# Reading a nanobody's interface with a pseudouridine synthase

The target, a pseudouridine synthase from Bacillota: MKDLYYILMYNNLGNVKECKTLIKHGLIQVNGVVETNCKRKIQEEDVLIYQGKMLKSQPFHYLMLNKPQGYLCANKDEKEKCVVDLIDYPDCFCLGRLDRDTTGLLILTNDKSLKKLLLPQNHVEKTYLVETKERLNKEDQEAFKRGIIIDQKIQCLPAKLEIIDDYHGYVTIEEGKYHQIKKMFLSLKNEVVSLKRISFDEIFLDENLSEGMSRPLNKEERNKLIKKAAQY

The starting nanobody: QVQLVESGGGMVQPGGSLRLSCAASGFTFRLYAMSWVRRAPGKGPEWVSYIGYNGYEKLYADSVKGRFTISRDNAKNTLYLQMNSLKPEDTALYYCARIERRDGEMAYWGQGTQVTVSS

Backbone model:
Amino acid sequence: MKDLYYILMYNNLGNVKECKTLIKHGLIQVNGVVETNCKRKIQEEDVLIYQGKMLKSQPFHYLMLNKPQGYLCANKDEKEKCVVDLIDYPDCFCLGRLDRDTTGLLILTNDKSLKKLLLPQNHVEKTYLVETKERLNKEDQEAFKRGIIIDQKIQCLPAKLEIIDDYHGYVTIEEGKYHQIKKMFLSLKNEVVSLKRISFDEIFLDENLSEGMSRPLNKEERNKLIKKAAQY
Amino acid sequence: QVQLVESGGGMVQPGGSLRLSCAASGFTFRLYAMSWVRRAPGKGPEWVSYIGYNGYEKLYADSVKGRFTISRDNAKNTLYLQMNSLKPEDTALYYCARIERRDGEMAYWGQGTQVTVSS
Repeated sequence: MKDLYYILMYNNLGNVKECKTLIKHGLIQVNGVVETNCKRKIQEEDVLIYQGKMLKSQPFHYLMLNKPQGYLCANKDEKEKCVVDLIDYPDCFCLGRLDRDTTGLLILTNDKSLKKLLLPQNHVEKTYLVETKERLNKEDQEAFKRGIIIDQKIQCLPAKLEIIDDYHGYVTIEEGKYHQIKKMFLSLKNEVVSLKRISFDEIFLDENLSEGMSRPLNKEERNKLIKKAAQY
Repeated sequence: QVQLVESGGGMVQPGGSLRLSCAASGFTFRLYAMSWVRRAPGKGPEWVSYIGYNGYEKLYADSVKGRFTISRDNAKNTLYLQMNSLKPEDTALYYCARIERRDGEMAYWGQGTQVTVSS
């Protein structure tokens, strides 16, 4: 938790002196009440208002997006839609990118300490719901367990395929090679029709979060990621 | 054209209840956080409550916590404020406002709906 004057600086309202002056002059409300104590600690749930505007109460943001198809995990693109256009905090980066046509759980944050989760040696698990063109079978499950060779030469780590029905399964991988799941099925003479990420580490896509919508991670979700990143 | 129309106000005795509605049109309601603001006679605007665009986050001014409940129905483009245990200091003109994504401005206030709490 940060002092109120620091949060005003984060909102670009001025230097230390200027922000303390705003507070002392009674220009800042916290939870609907004028606050004049510059050192008031600001909680996540506090609402800060200045001149009819709600200020951001936290310097770090952690968002869950139910990523829709057709959006790039990029900061900006001249012709293409970008995921940052779907959130209110454009200084966030994607924590584990998804391809344009992949949907589902995307975590966005400006907390750079979490980038450790993306290092391949840290083996953070991701689970996807996959739909395939051809039937899934038990031989496919065994192939995933052994580690599939993609691009005829690249050995993937052991992975898990859990068959749901003839054309649907959950795939869990511990790495993020380029188009990895799609290439794994190509190696099995199959084709991915749709791909949706349902989990990243212990964080699961919120079933009540509509496609294209985002929400803050709750405290439990955020703490799981921060604790996991601290192990590395 | 963005339009917000508040309704549901009236006179009520202390301890009573009212439910306010805010009908939204002219924009994609489900993409915006919304707020209730009130203006008592002779006073400036007072923020009352906030709800996130998908309804997950709900926040309240200290003066109304435990008594007021904000909600929304994105299928009907409608924002609500359930007001219980009303007090004379809740007497005000109540407005709904759209929270602007760029800067957090509480904008596009309607005409308001009057709530009067008196014996």

The target site includes loop residues from Gln29 to Met54, a short helix at Val84 to Leu86 with the loop after it, and a strand from Met213 to Pro216. Numbering is sequential along each chain, with no antibody scheme.

All structures and outcomes here come from computational prediction, not measurement. Each trial edits the parent, the best design so far.

## Trial 1

What happens with glutamate in place of Asp103 and threonine in place of Met106, both in the binder's CDR3 loop?

The pair is predicted to be harmful. In the parent, Asp103 forms a salt bridge with target Lys53, while Met106 rests against target Ile49 and Gly52. The variant cannot be placed reliably, so its contacts are unknown.

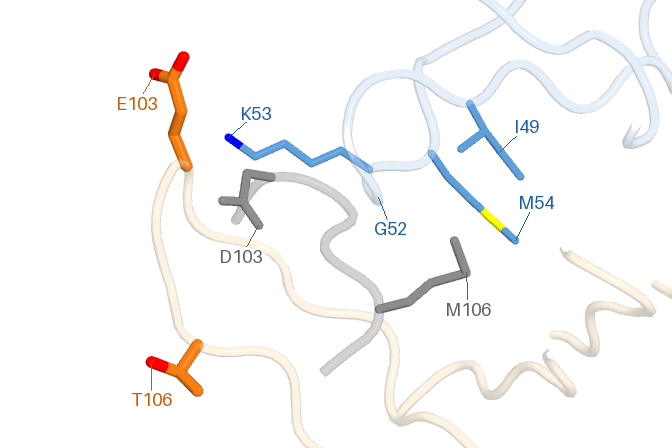
Glutamate 103 and threonine 106 (orange) overlaid on the parent's side chains (gray), near target Ile49, Gly52 and Lys53 (blue). Each close-up shows one of several predicted models, with close polar atoms joined by dashes; the text counts only contacts that most of the models share.

## Trial 2

How about tyrosine in place of both Arg101 and Asp103?

The prediction is harmful, with no dependable pose. Tyrosine cannot keep the salt bridge to target Lys53 or supply a positive charge near target Asp85 and Asp88, but neither edit can be singled out.

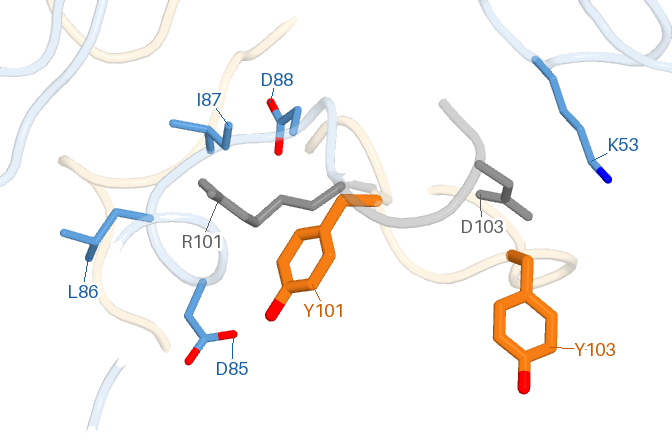
Tyrosines 101 and 103 on the parent's pose, near target Lys53, Asp85 and Asp88.

## Trial 3

What follows from glutamine in place of Glu105 and valine in place of Met106?

Together they are predicted to be harmful, and the pose is uncertain. Glu105 only grazes target Gly52 and Lys53, whereas Met106 reaches target Ile49, which a short, branched valine might miss.

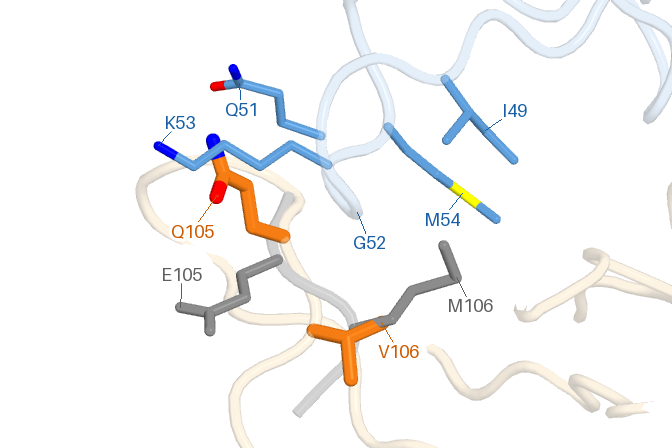
Glutamine 105 and valine 106 on the parent's pose, beside target Ile49, Gly52 and Lys53.

## Trial 4

And threonine in place of Asp103, alone?

This is predicted to be harmless, and the parent stays. Threonine gives up the salt bridge and merely brushes target Lys53 and Met54, suggesting that the bridge contributes little.

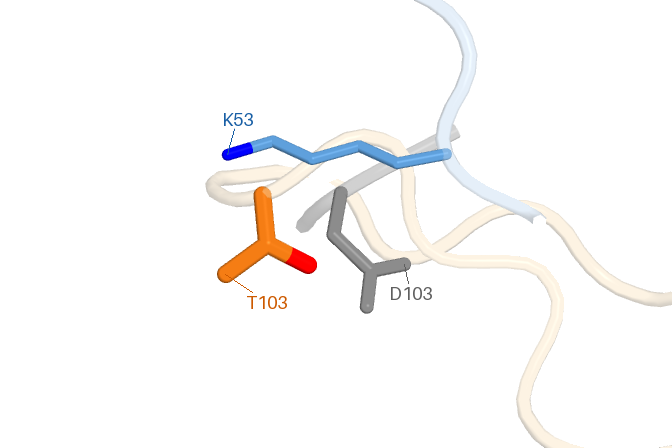
Threonine in place of Asp103, beside target Lys53.

## Trial 5

What does asparagine in place of Leu59 do in CDR2?

It is predicted to be harmful. Leucine lies against target Glu45 and Val47. A polar amide probably suits that valine less well, though no reliable pose confirms it.

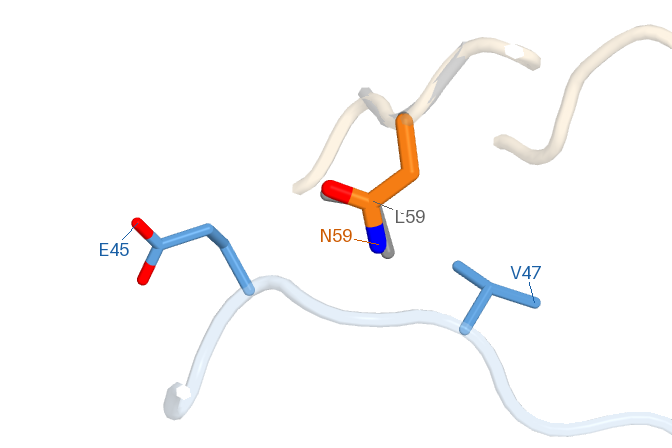
Asparagine 59 on the parent's pose, near target Glu45 and Val47.

## Trial 6

What if valine stands in place of both Tyr53, in CDR2, and Met106?

The expected effect is harmful, and the pose is unresolved. Valine lacks the ring and hydroxyl of Tyr53, which meets target Met213 and hydrogen-bonds to target Ser214. It also lacks methionine's reach, so either edit could be responsible.

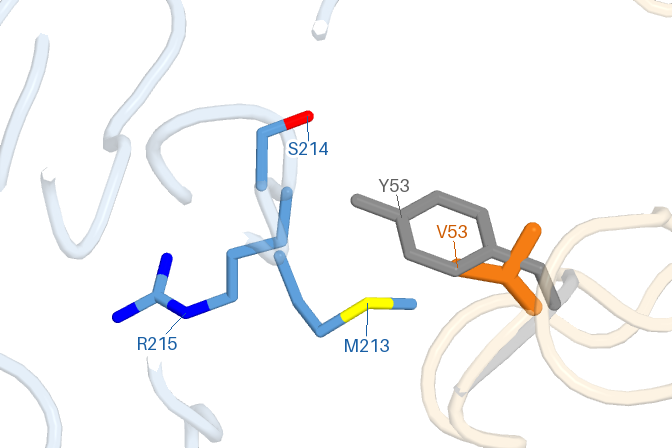
Valine 53 on the parent's pose, by target Met213, Ser214 and Arg215.

## Trial 7

How does the binder fare with methionine in place of Arg30, in CDR1, and glutamine in place of Asp103?

These edits are predicted to be harmful. Arg30 scarcely reaches target Met213, and the salt bridge from Asp103 looks dispensable. With no trustworthy new pose, the contacts leave this unexplained.

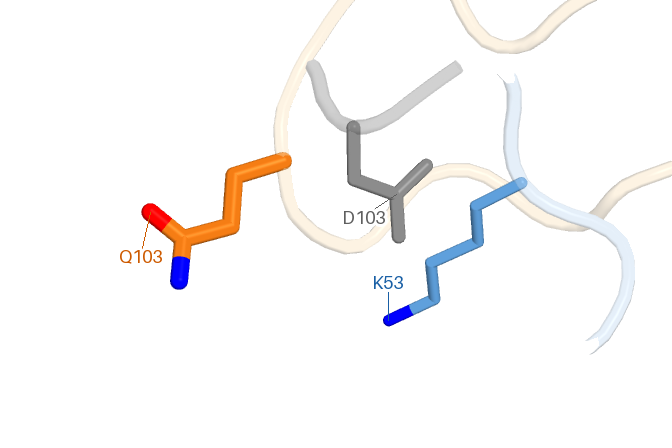
Glutamine 103 on the parent's pose, next to target Lys53.

## Trial 8

What about glutamine in place of Glu105 by itself?

The edit is predicted to be helpful and is carried forward. Where glutamate made glancing contact, glutamine hydrogen-bonds to the target's Gly52 backbone and lies against its Lys53, although binder Asp103 loses its salt bridge. An amide can donate a hydrogen bond that a carboxylate cannot, which may explain the gain. Valine 106 now looks like the liability in trial 3.

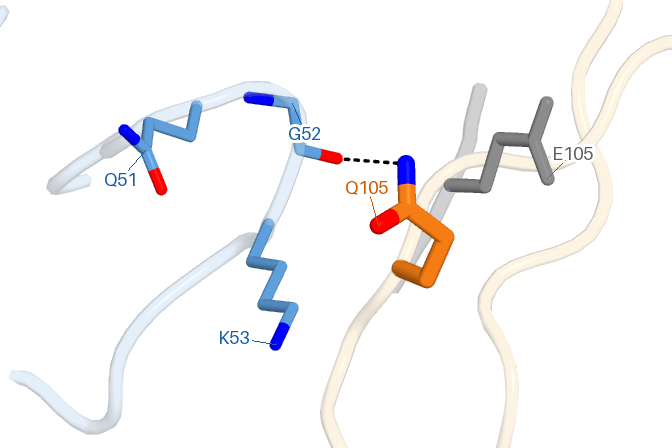
Glutamine in place of Glu105, with target Gln51, Gly52 and Lys53.

## Trial 9

What comes of threonine in place of Asp103 with arginine in place of Gly104?

Predicted to be helpful, both edits join the parent. Arginine keeps glycine's backbone pairing with target Met54, adds a hydrogen bond to that backbone, and leans on target Met54 and Tyr89. The binder's framework also gains hydrogen bonds to target Gln29. Arginine is the likelier contributor, since threonine alone changed little earlier.

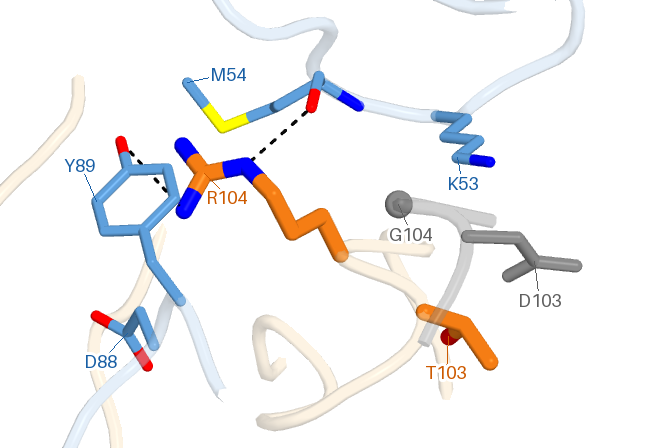
Threonine 103 and arginine 104, among target Lys53, Met54 and Tyr89.

## Trial 10

How does CDR1 take lysine in place of Arg30 and leucine in place of Ser35?

The combination is predicted to be very harmful. Arg30 only skims target Met213, as Ser35 does target Met54. Leucine's bulk might crowd its neighbours, but without a credible pose the cause stays open.

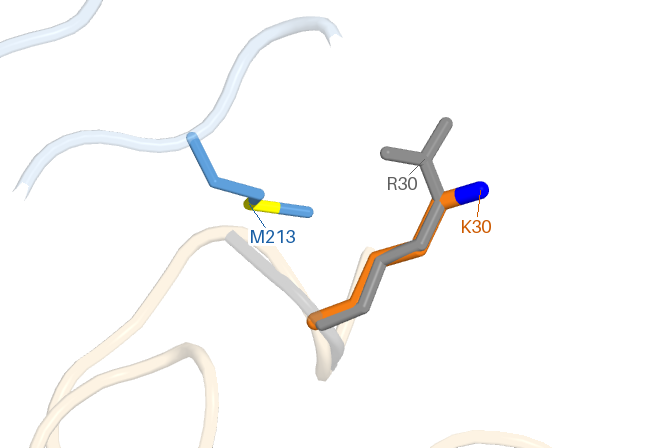
Lysine 30 on the parent's pose, near target Met213.

## Trial 11

What does tyrosine in place of Arg101 do alone?

A strongly harmful effect is predicted, with no settled pose. In this parent, Arg101 lies against target Asp85 and hydrogen-bonds to its backbone. A flexible, positive side chain probably suits this acidic stretch better than a rigid ring.

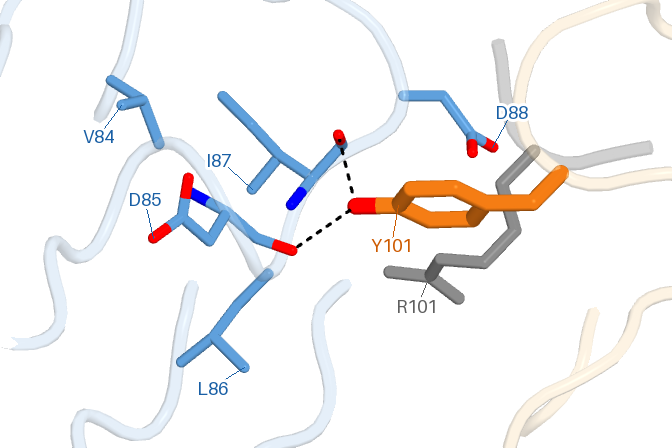
Tyrosine in place of Arg101, beside target Val84 to Asp88.

## Trial 12

And asparagine in place of Arg104?

It is predicted to be harmful. Asparagine preserves the hydrogen bonds and packing with target Met54 but no longer reaches target Tyr89. Arginine's length or charge therefore seems to matter.

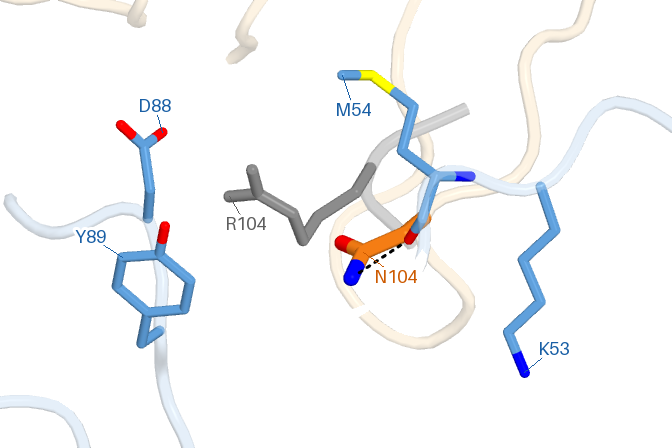
Asparagine in place of Arg104, near target Met54, Asp88 and Tyr89.

## Trial 13

What happens with asparagine in place of Tyr53?

This is predicted to be very helpful, and the variant becomes the parent. Tyrosine hydrogen-bonded to target Ser214. Asparagine instead bonds to the backbone of target Leu86 and nestles against target Asp88, which its own backbone also hydrogen-bonds. Binder Glu57 gains a hydrogen bond to target Tyr89. The smaller polar residue may let CDR2 settle against this stretch.

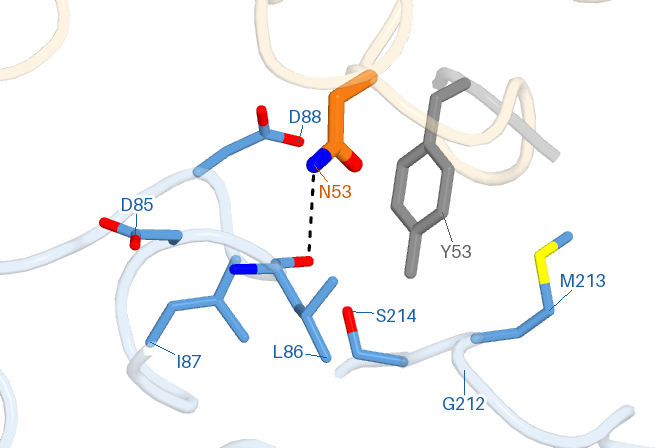
Asparagine in place of Tyr53, with target Leu86, Asp88 and Ser214.

## Trial 14

How about aspartate in place of Tyr56 and arginine in place of Glu57, both in CDR2?

The modelled result is harmful. Tyrosine's packing against target Arg215 and Pro216 disappears, as does binder Asn53's against target Asp88. Arginine keeps a hydrogen bond to target Tyr89 and adds one to the target's Glu44 backbone, but this and other new polar contacts apparently fail to compensate.

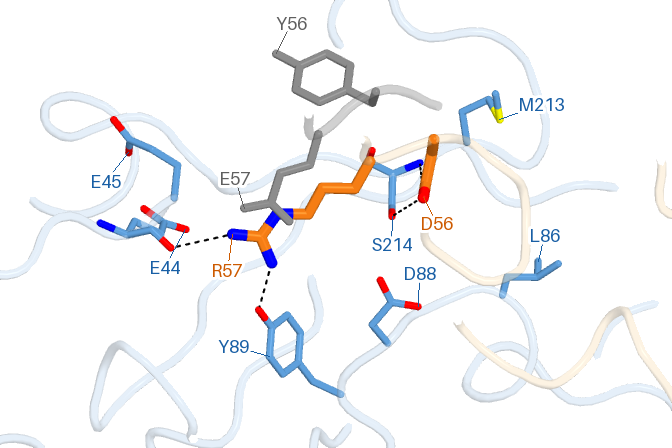
Aspartate 56 and arginine 57, with target Glu44, Tyr89 and Met213.

## Trial 15

What does glutamate in place of Arg104 bring?

Reversing the charge is predicted to be very harmful. Backbone pairing with target Met54 survives, but arginine's packing there and its additional hydrogen bonds to the target's Met54 and Asp88 backbones vanish. Repulsion from target Asp88 may add to the cost.

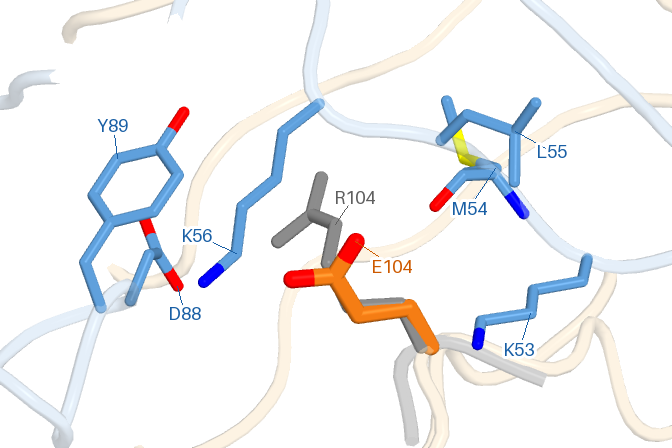
Glutamate in place of Arg104, near target Met54, Asp88 and Tyr89.

## Trial 16

What follows from aspartate in place of Asn54 in CDR2?

Despite the similar shape, it is predicted to be severely harmful. Aspartate still touches target Met213 but loses the hydrogen bond to the target's Ser214 backbone, while binder Asn53 lets go of target Leu86 and Asp88. The amide may hold both binder residues in position.

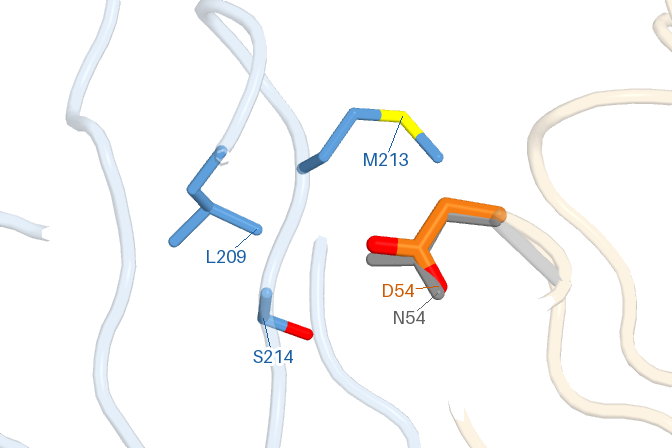
Aspartate 54 with the parent overlaid on the new pose, near target Leu209, Met213 and Ser214.

## Trial 17

What about lysine in place of Arg102 and valine in place of Gln105?

The pair is predicted to be harmless, and the parent is kept. Lysine loses arginine's hold on target Pro90. Valine still meets target Lys53 but drops the hydrogen bonds to target Gln51 and Gly52. New packing elsewhere, including binder Met106 against target Met54, may offset these losses.

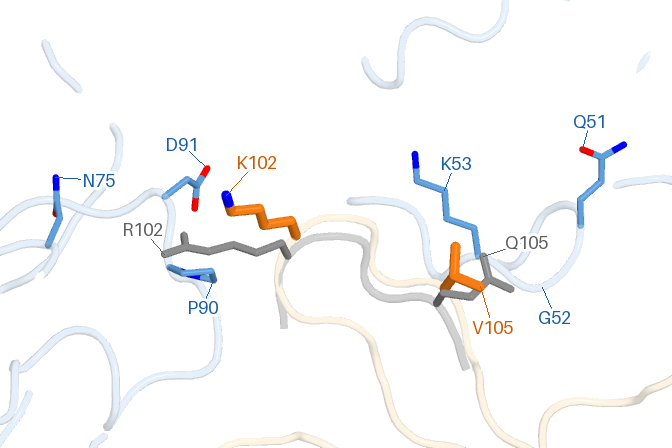
Lysine 102 and valine 105, with target Gly52, Lys53 and Pro90.

## What the target wants

The best design comes from trial 13 and is predicted to be far better than the start, carrying Asn53, Thr103, Arg104 and Gln105: QVQLVESGGGMVQPGGSLRLSCAASGFTFRLYAMSWVRRAPGKGPEWVSYIGNNGYEKLYADSVKGRFTISRDNAKNTLYLQMNSLKPEDTALYYCARIERRTRQMAYWGQGTQVTVSS

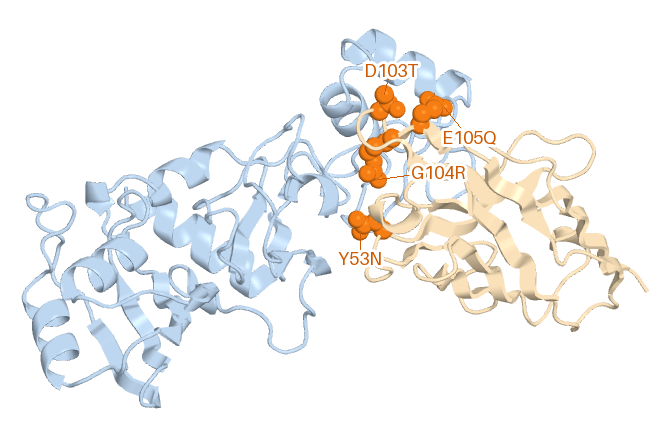
The final complex, with the target pale blue, the binder pale orange and the changed side chains as orange spheres.

The predictions favor hydrogen-bond donors facing the target's exposed backbone: small amides at binder positions 53 and 54, and long, positive arginines at 101 and 104, near target Asp85 and Asp88. Glutamine is preferred to glutamate at binder position 105, though valine is tolerated alongside lysine 102. Position 103 needs no salt bridge.

Around these sits nonpolar packing, with binder Trp47, Leu59 and Met106 covering target Val47 and Ile49, and binder Tyr56 against target Arg215 and Pro216. Of these binder residues, only Leu59 is tested alone.

The predictions argue most strongly against acidic side chains at binder positions 54 and 104, tyrosine at 101, and lysine 30 combined with leucine 35. They also disfavor asparagine at 59 or 104 and, less certainly, a short, branched residue at 106.